# Side-chain edits in a minibinder against MbtK

The target was the lysine N-acyltransferase MbtK from Actinomycetes.

Target sequence: MSIPATPSMTTVDDEITLTPVDPVRDVALIHSWVTQERAEFWGMREKSAEEVGEIYSYIDEQEHLAAYLASWQGTPWALFQTYDPFVDEIGQFYDRRPGDVGVHLLLAPGPRPAGLTAALLDFLPRWMFTDPRHQRVVLEPDVRNAKSIAVLGRIGADQAHVAQLPDKTAQFAFLTREAWATTP

Starting binder sequence: GILEDLLRKYGGDRDQAEEAIKRQQRSAFDKMMAALEAGDDAAYQRYFRQYQRLVRALVRANPEFRAVYR

A model of the two together, with the target as the first chain:
């Protein structure tokens, strides 16, 4: 079923698609997003395009990391990344469970088409849970990142403890497959 | 530490030291995942710590990679 762009992704002719980041093809676009003031919590604001390309090339080489561009009608609108908490340092700051998968999301600068952010926030957890290995999504935004904190409530993630990581004070939050399946 | 020893081994060549760190990371990753699959928590924790030391060495060799490891 094609997913429409405006109401929910299941009701439009076009659908949101995820494409693995190609560090060469996508570097200029990603650089243009991550160097903006609005992306300060992504941690790459001062990077050159060459440095961004090297970072995403390295991510592409790692079995425990993945990066995707989320597109609607052929236009990328989000950078979505996953990590394995049993490899990543973040995993030592909470009680990990088998089936945990960590995520980070950066939305493209605006303006975005009306309803697209809501469609992305519905699509991404659903996409994550199509893989039966994923049982619980782990989120850990910086406590200062008001927009990311608001996203936790919007997707129904259970906000848990705050932990001091080396580079940020993180609000841990969890979205289980069961909780997502019962969301109206 | 790890970076300094590798730089000494490779005559100050940071690219060779970086590649050596990446090779050691891959080895530690494989052992860590095998220990996790086997349920060997002591070995898993040992290789997890080794992997994190290698991540820090990589970031010291090439600070741009800090953004990969949070």
């Amino acid at each position: 079923m094609s997913i429409p762009a405006t109401p929910s992704m299941t009701t439009v002719d076009d659908e949101i698609t995820l494409t693995p980041v190609d560090p060469v093809r996508d570097v200029a676009l990603i650089h243009s997003w991550v160097t903006q003031e609005r992306a300060e919590f992504w941690g790459m604001r001062e990077k050159s395009a060459e440095e961004v390309g090297e970072i995403y090339s390295y991510i592409d080489e790692q079995e425990h990391l993945a990066a995707y561009l989320a597109s609607w009608q052929g236009t990328p609108w989000a950078l979505f990344q996953t990590y394995d908490p049993f490899v990543d340092e973040i995993g030592q700051f909470y009680d990990r469970r088998p089936g945990d998968v960590g995520v980070h999301l950066l939305l493209a600068p605006g303006p975005r088409p009306a309803g697209l952010t809501a469609a992305l926030l519905d699509f991404l957890p659903r996409w994550m849970f199509t893989d039966p290995r994923h049982q619980r999504v782990v989120l850990e935004p910086d406590v200062r990142n008001a927009k990311s904190i608001a996203v936790l409530g919007r997707i129904g993630a259970d906000q848990a403890h705050v932990a001091q990581l080396p580079d940020k004070t993180a609000q841990f939050a969890f979205l289980t497959r069961e909780a997502w399946a019962t969301t109206p | 530490g790890i970076l300094e020893d590798l730089l000494r081994k490779y005559g100050g060549d940071r690219d060779q030291a970086e590649e050596a760190i990446k090779r050691q990371q891959r080895s530690a990753f494989d052992k860590m995942m095998a220990a996790l699959e086997a349920g060997d928590d002591a070995a898993y924790q040992r290789y997890f710590r080794q992997y994190q030391r290698l991540v820090r060495a990589l970031v010291r060799a090439n600070p741009e990679f800090r953004a990969v490891y949070r």

None of these binders was made or tested, so every structure and every effect on binding is a computed prediction.

## The central helices and their neighbours

Our first mutant carried L58→E, in helix 3 of the binder, where the leucine had rested against the target's Y58. Following this edit, the complex showed impaired predicted binding, and the starting design remained the current lead. The binder took a different pose, with no lasting contact for the glutamate. A charged group was probably a poor substitute for leucine beside an aromatic ring.

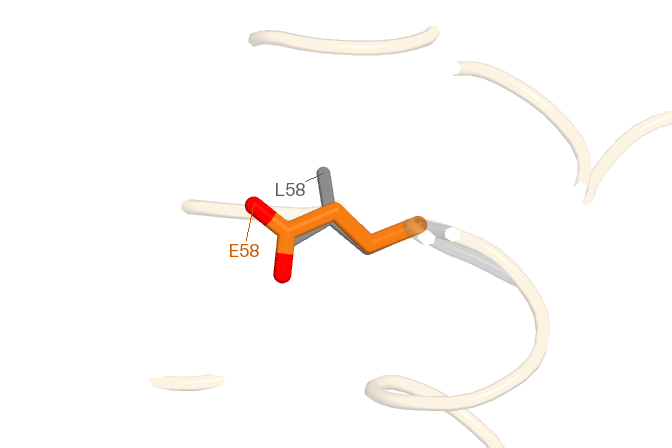
L58→E, with the old binder overlaid on the new pose, the old side chain gray and the new one orange; target residues, otherwise blue, are too distant to appear. Throughout, dashed lines are the polar contacts of just the one model drawn; the description keeps to bonds found in a majority of the models.

In helix 2, F29→N replaced a ring that lay against the target's E63, H64 and V87. Relative to the current lead, it greatly weakened the modelled association. No reliable pose emerged, though a small amide presumably could not cover the same surface.

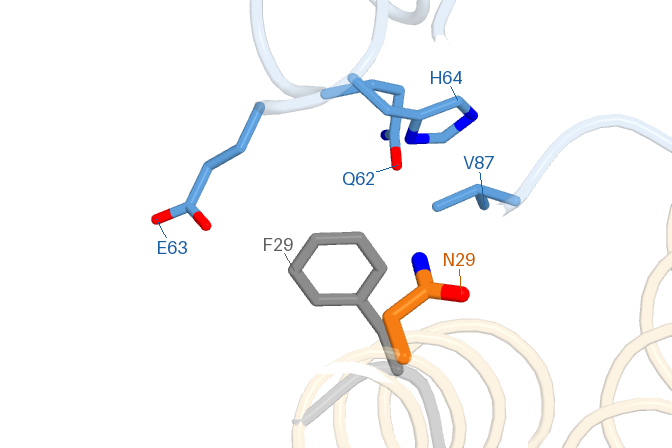
F29→N, overlaid on the lead's pose, with target Q62, E63, H64 and V87.

Back in helix 3, R56→H changed an arginine that formed a salt bridge with the target's E89. This was a large loss for predicted binding. The binder could not be placed with confidence, perhaps because histidine, shorter and mostly uncharged, made a poor partner for the glutamate.

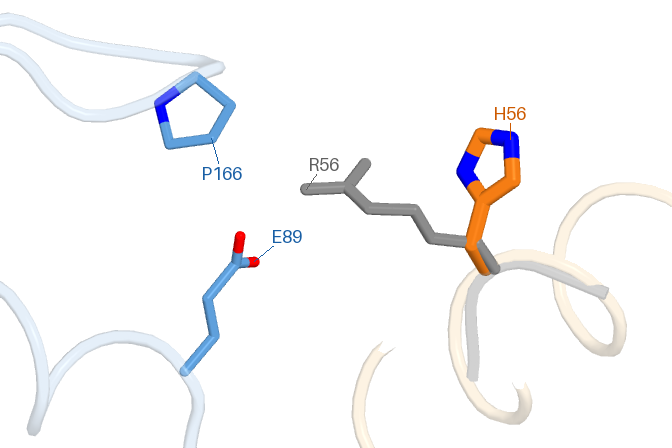
R56→H, overlaid on the lead's pose, with target E89 and P166.

In helix 4, A67→E altered an alanine tucked against the target's M44. It made computed binding much weaker and left the pose uncertain. Glutamate likely brought too much bulk and charge next to the nonpolar methionine.

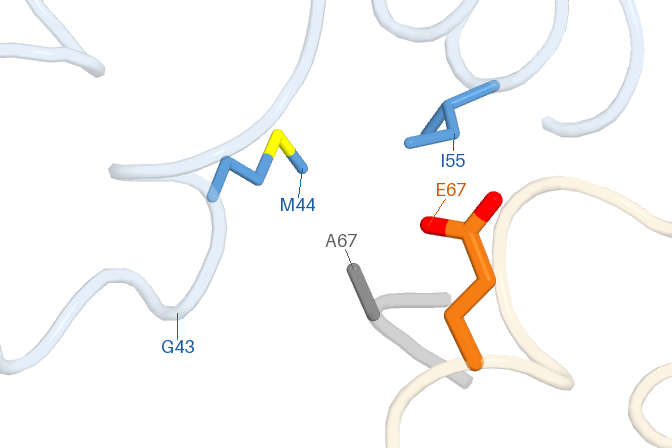
A67→E, overlaid on the lead's pose, with target G43, M44 and I55.

Next came Q52→F in helix 3, where the glutamine hydrogen-bonded to the backbone of target V87 and leaned on E89. Following the edit, the complex showed severely impaired predicted binding. There was no dependable pose to inspect, but a phenylalanine side chain could not have supplied that hydrogen bond.

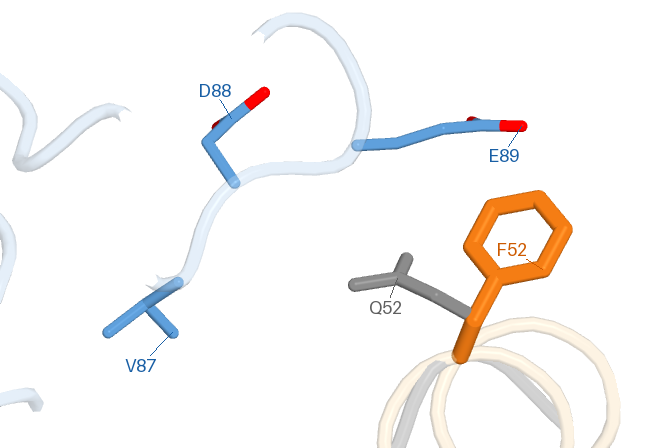
Q52→F, overlaid on the lead's pose, with target V87, D88 and E89.

L36→A shortened a helix 2 leucine that touched the target's F86. Relative to the current lead, it sharply weakened the predicted association. The pose was unresolved, and a lone methyl group probably fell short of the target's ring.

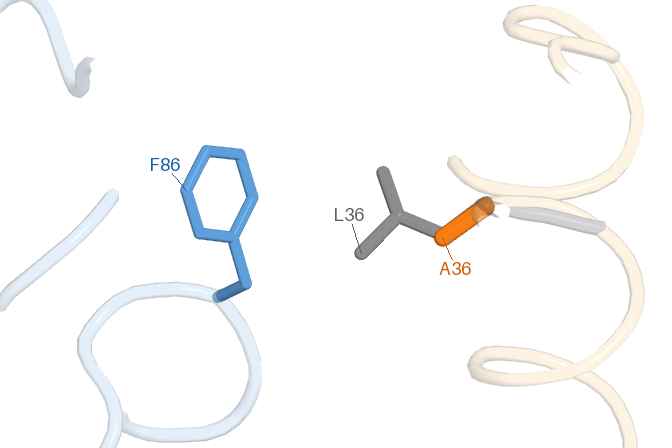
L36→A, overlaid on the lead's pose, with target F86.

In the binder's tail loop, Y69→L replaced a tyrosine that both packed against and hydrogen-bonded to the target's Y58. The edit was a loss for modelled binding. The leucine only grazed target D88 and E89, suggesting that a nonpolar side chain alone could not stand in for the ring and its hydroxyl.

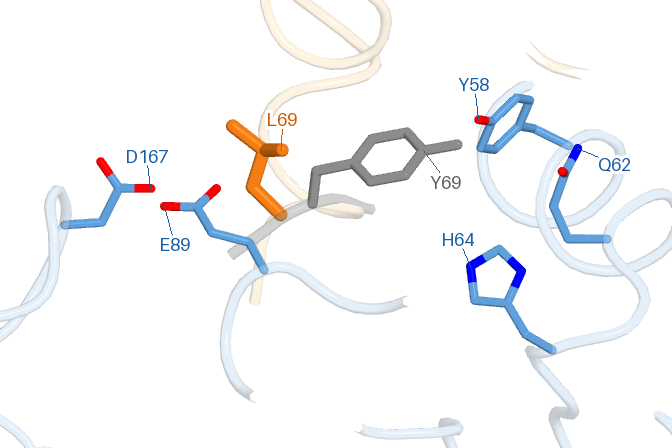
Y69→L with target Y58, Q62, H64, E89 and D167.

Q52→Y returned to the glutamine that met the target's E89 and V87 backbone. It made predicted binding far weaker, with no trustworthy pose. Tyrosine offered a hydroxyl, yet fared as phenylalanine had, so the site seemed to depend on glutamine's size and bonding geometry.

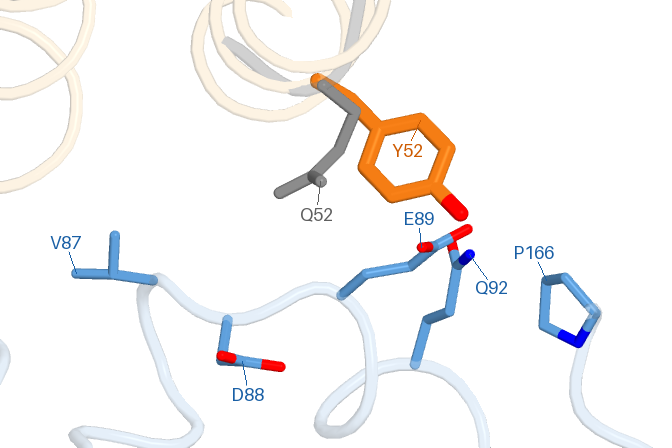
Q52→Y, overlaid on the lead's pose, with target V87, D88, E89, Q92 and P166.

L58→P revisited the binder leucine beside the target's Y58. With this edit, the complex showed heavily impaired computed binding, and the starting design was still the current lead. No clear pose was found. Proline, which has no backbone amide hydrogen, may have disrupted helix 3 as well as removing the leucine's packing.

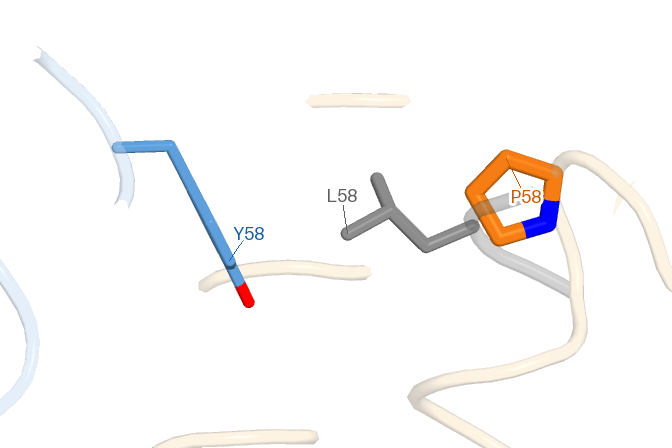
L58→P, overlaid on the lead's pose, with target Y58.

## Helices 2 and 4

F29→Y added a hydroxyl to the helix 2 ring that met the target's E63, H64 and V87. Relative to the current lead, it greatly strengthened the predicted association, and this mutant took over as lead. The tyrosine touched the same residues, so the contacts did not explain the gain. Possibly a polar tip suited the neighbouring glutamate and histidine, while the ring kept the packing that asparagine could not offer.

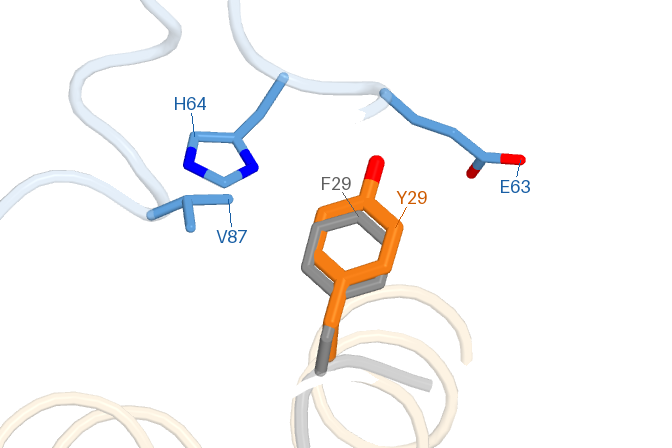
F29→Y with target E63, H64 and V87.

With Y29 now carried forward, L36→I reshaped the binder leucine resting on target F86. The edit was roughly neutral for predicted binding and was not kept. Isoleucine only brushed F86. Taken with the alanine mutant, this suggested that nonpolar bulk mattered here more than an exact fit.

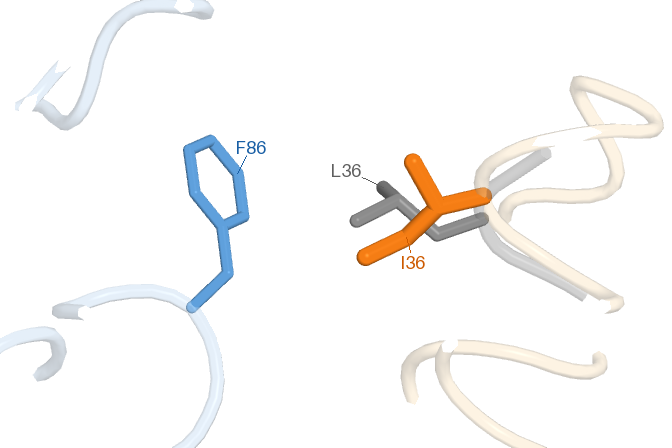
L36→I with target F86.

A67→G removed the helix 4 methyl group that sat against the target's M44. It made modelled binding much weaker. Glycine scarcely reached M44, and although the backbone of binder R70 gained a hydrogen bond to target H104, binder Y51 lost one to target H64. Glycine may also have loosened the helix. Alanine apparently offered what neither glycine nor glutamate could, a small nonpolar contact.

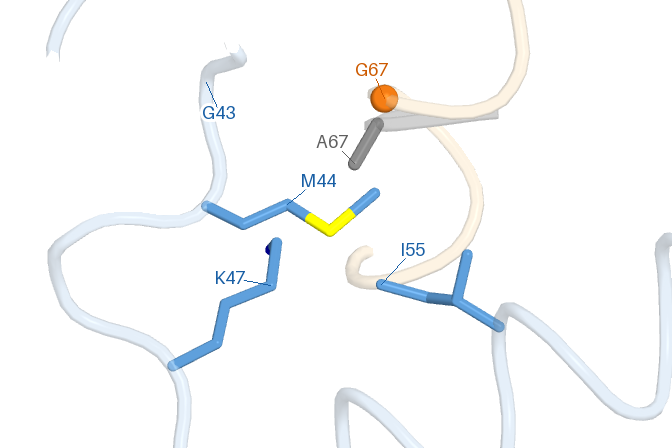
A67→G with target G43, M44, K47 and I55.

M33→A trimmed a helix 2 methionine that lightly touched the target's D84 and V87. Following this edit, the complex showed greatly impaired predicted binding. Alanine held no steady contact, and the pose shifted. Binder K22 and Q25 left target Y58, forming a salt bridge to E61 and a hydrogen bond to Q62, respectively. Binder Y29 came off target H64, and binder Y51 bonded to the backbone of target E63. The methionine may have helped seat the helix more than its light contacts implied.

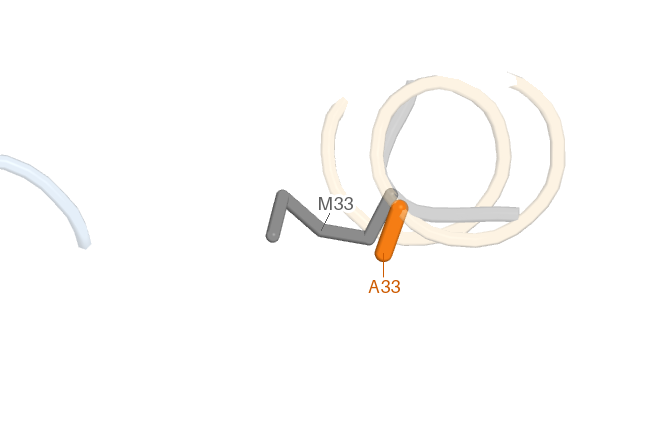
M33→A, with the old binder overlaid on the new pose and no target residue near enough to draw.

In helix 4, F65→N replaced a ring that, in the current lead, lay against the target's Y58. Compared with that lead, it severely weakened the computed association. The binder's placement became uncertain, plausibly because a small polar group left a gap in the nonpolar cluster around that tyrosine.

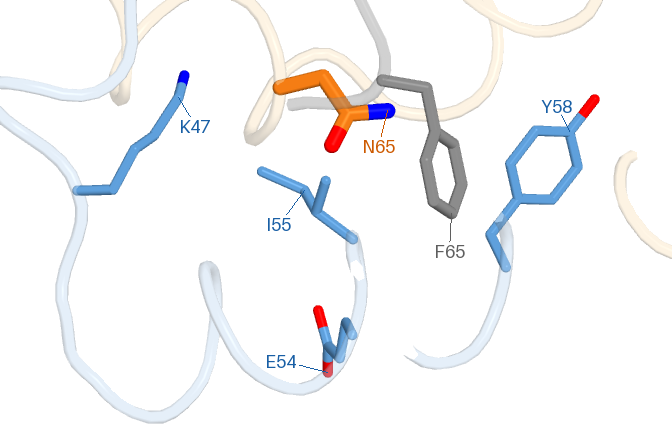
F65→N, overlaid on the lead's pose, with target K47, E54, I55 and Y58.

## Facing the target's loops at H64 and V87

Y51→F took the hydroxyl off a helix 3 tyrosine that hydrogen-bonded to the target's H64 and touched V87. This was a gain for predicted binding, and the mutant became the current lead. Phenylalanine packed against both residues, while binder Y69 acquired a hydrogen bond to H64 and binder Y29 lost contact with it. The target's histidine may have been better served by a plain ring alongside it and a bonding partner from the tail.

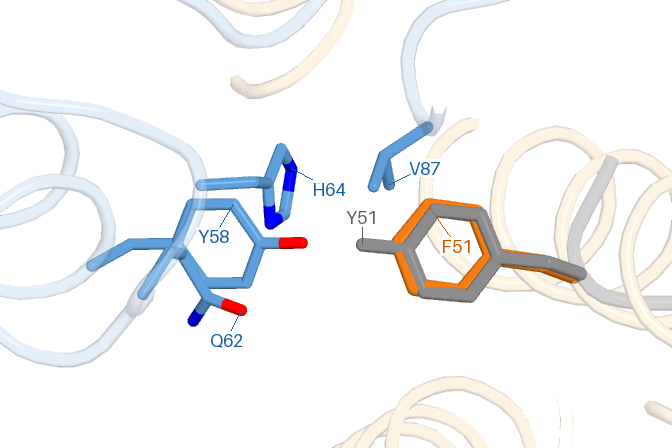
Y51→F with target Y58, Q62, H64 and V87.

On the binder carrying Y29 and F51, F48→R changed a helix 3 ring nestled among the target's F86, V87, D88 and Q92. It made expected binding far weaker. Arginine merely skimmed F86 and Q92, and binder M33, L36 and Y44 lost their packing on target V87 or F86. Binder Q25, Q52 and R56 gained contacts with target Y58, Q92 and E89, respectively, but these did not compensate. The ring had probably anchored the whole nonpolar patch.

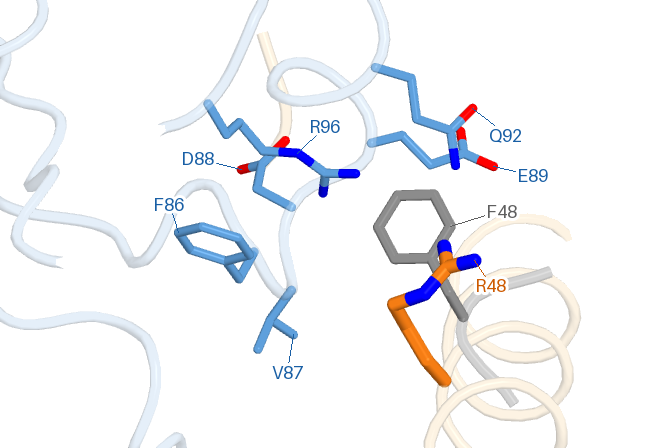
F48→R with target F86, V87, D88, E89, Q92 and R96.

R26→K exchanged one positive side chain for another in helix 2, where the arginine had no persistent contact with the target. Following the edit, the complex showed essentially unchanged predicted binding, so the current lead stayed. Lysine did form a salt bridge with target E63, but competition from water may have left that pairing worth little.

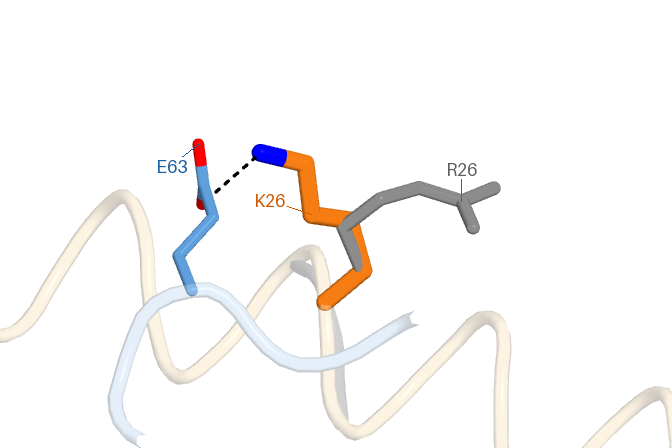
R26→K with target E63.

## The interface as a whole

The best design of the series carried F29→Y and Y51→F. Its predicted binding was far better than that of the start, and its interface was modelled with confidence.

Final binder sequence: GILEDLLRKYGGDRDQAEEAIKRQQRSAYDKMMAALEAGDDAAYQRYFRQFQRLVRALVRANPEFRAVYR

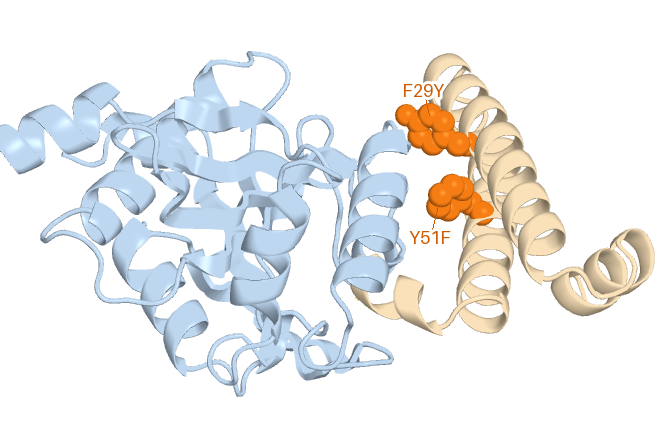
The whole final complex, with the target pale blue, the binder pale orange and the side chains changed by F29→Y and Y51→F as orange spheres.

So what did this target want from a binder? The predictions favored aromatic and nonpolar cover over the target's F86, V87 and H64. On the binder, that meant tyrosine at 29, phenylalanine at 48 and 51, methionine at 33, and leucine or isoleucine at 36. Around the target's Y58, they favored binder L58, F65 and Y69, with a small alanine at 67 against target M44.

Among polar positions, they favored glutamine at 52, bonded to the target's V87 backbone. They also preferred arginine over histidine at 56, although its salt bridge to target E89 was absent from the final model.

The predictions argued against shrinking the nonpolar side chains, swapping them for charged or small polar ones, putting an aromatic ring at 52, or introducing proline at 58 or glycine at 67. An added salt bridge was not enough to improve predicted binding, and both favored edits kept an aromatic ring in place and changed only its hydroxyl.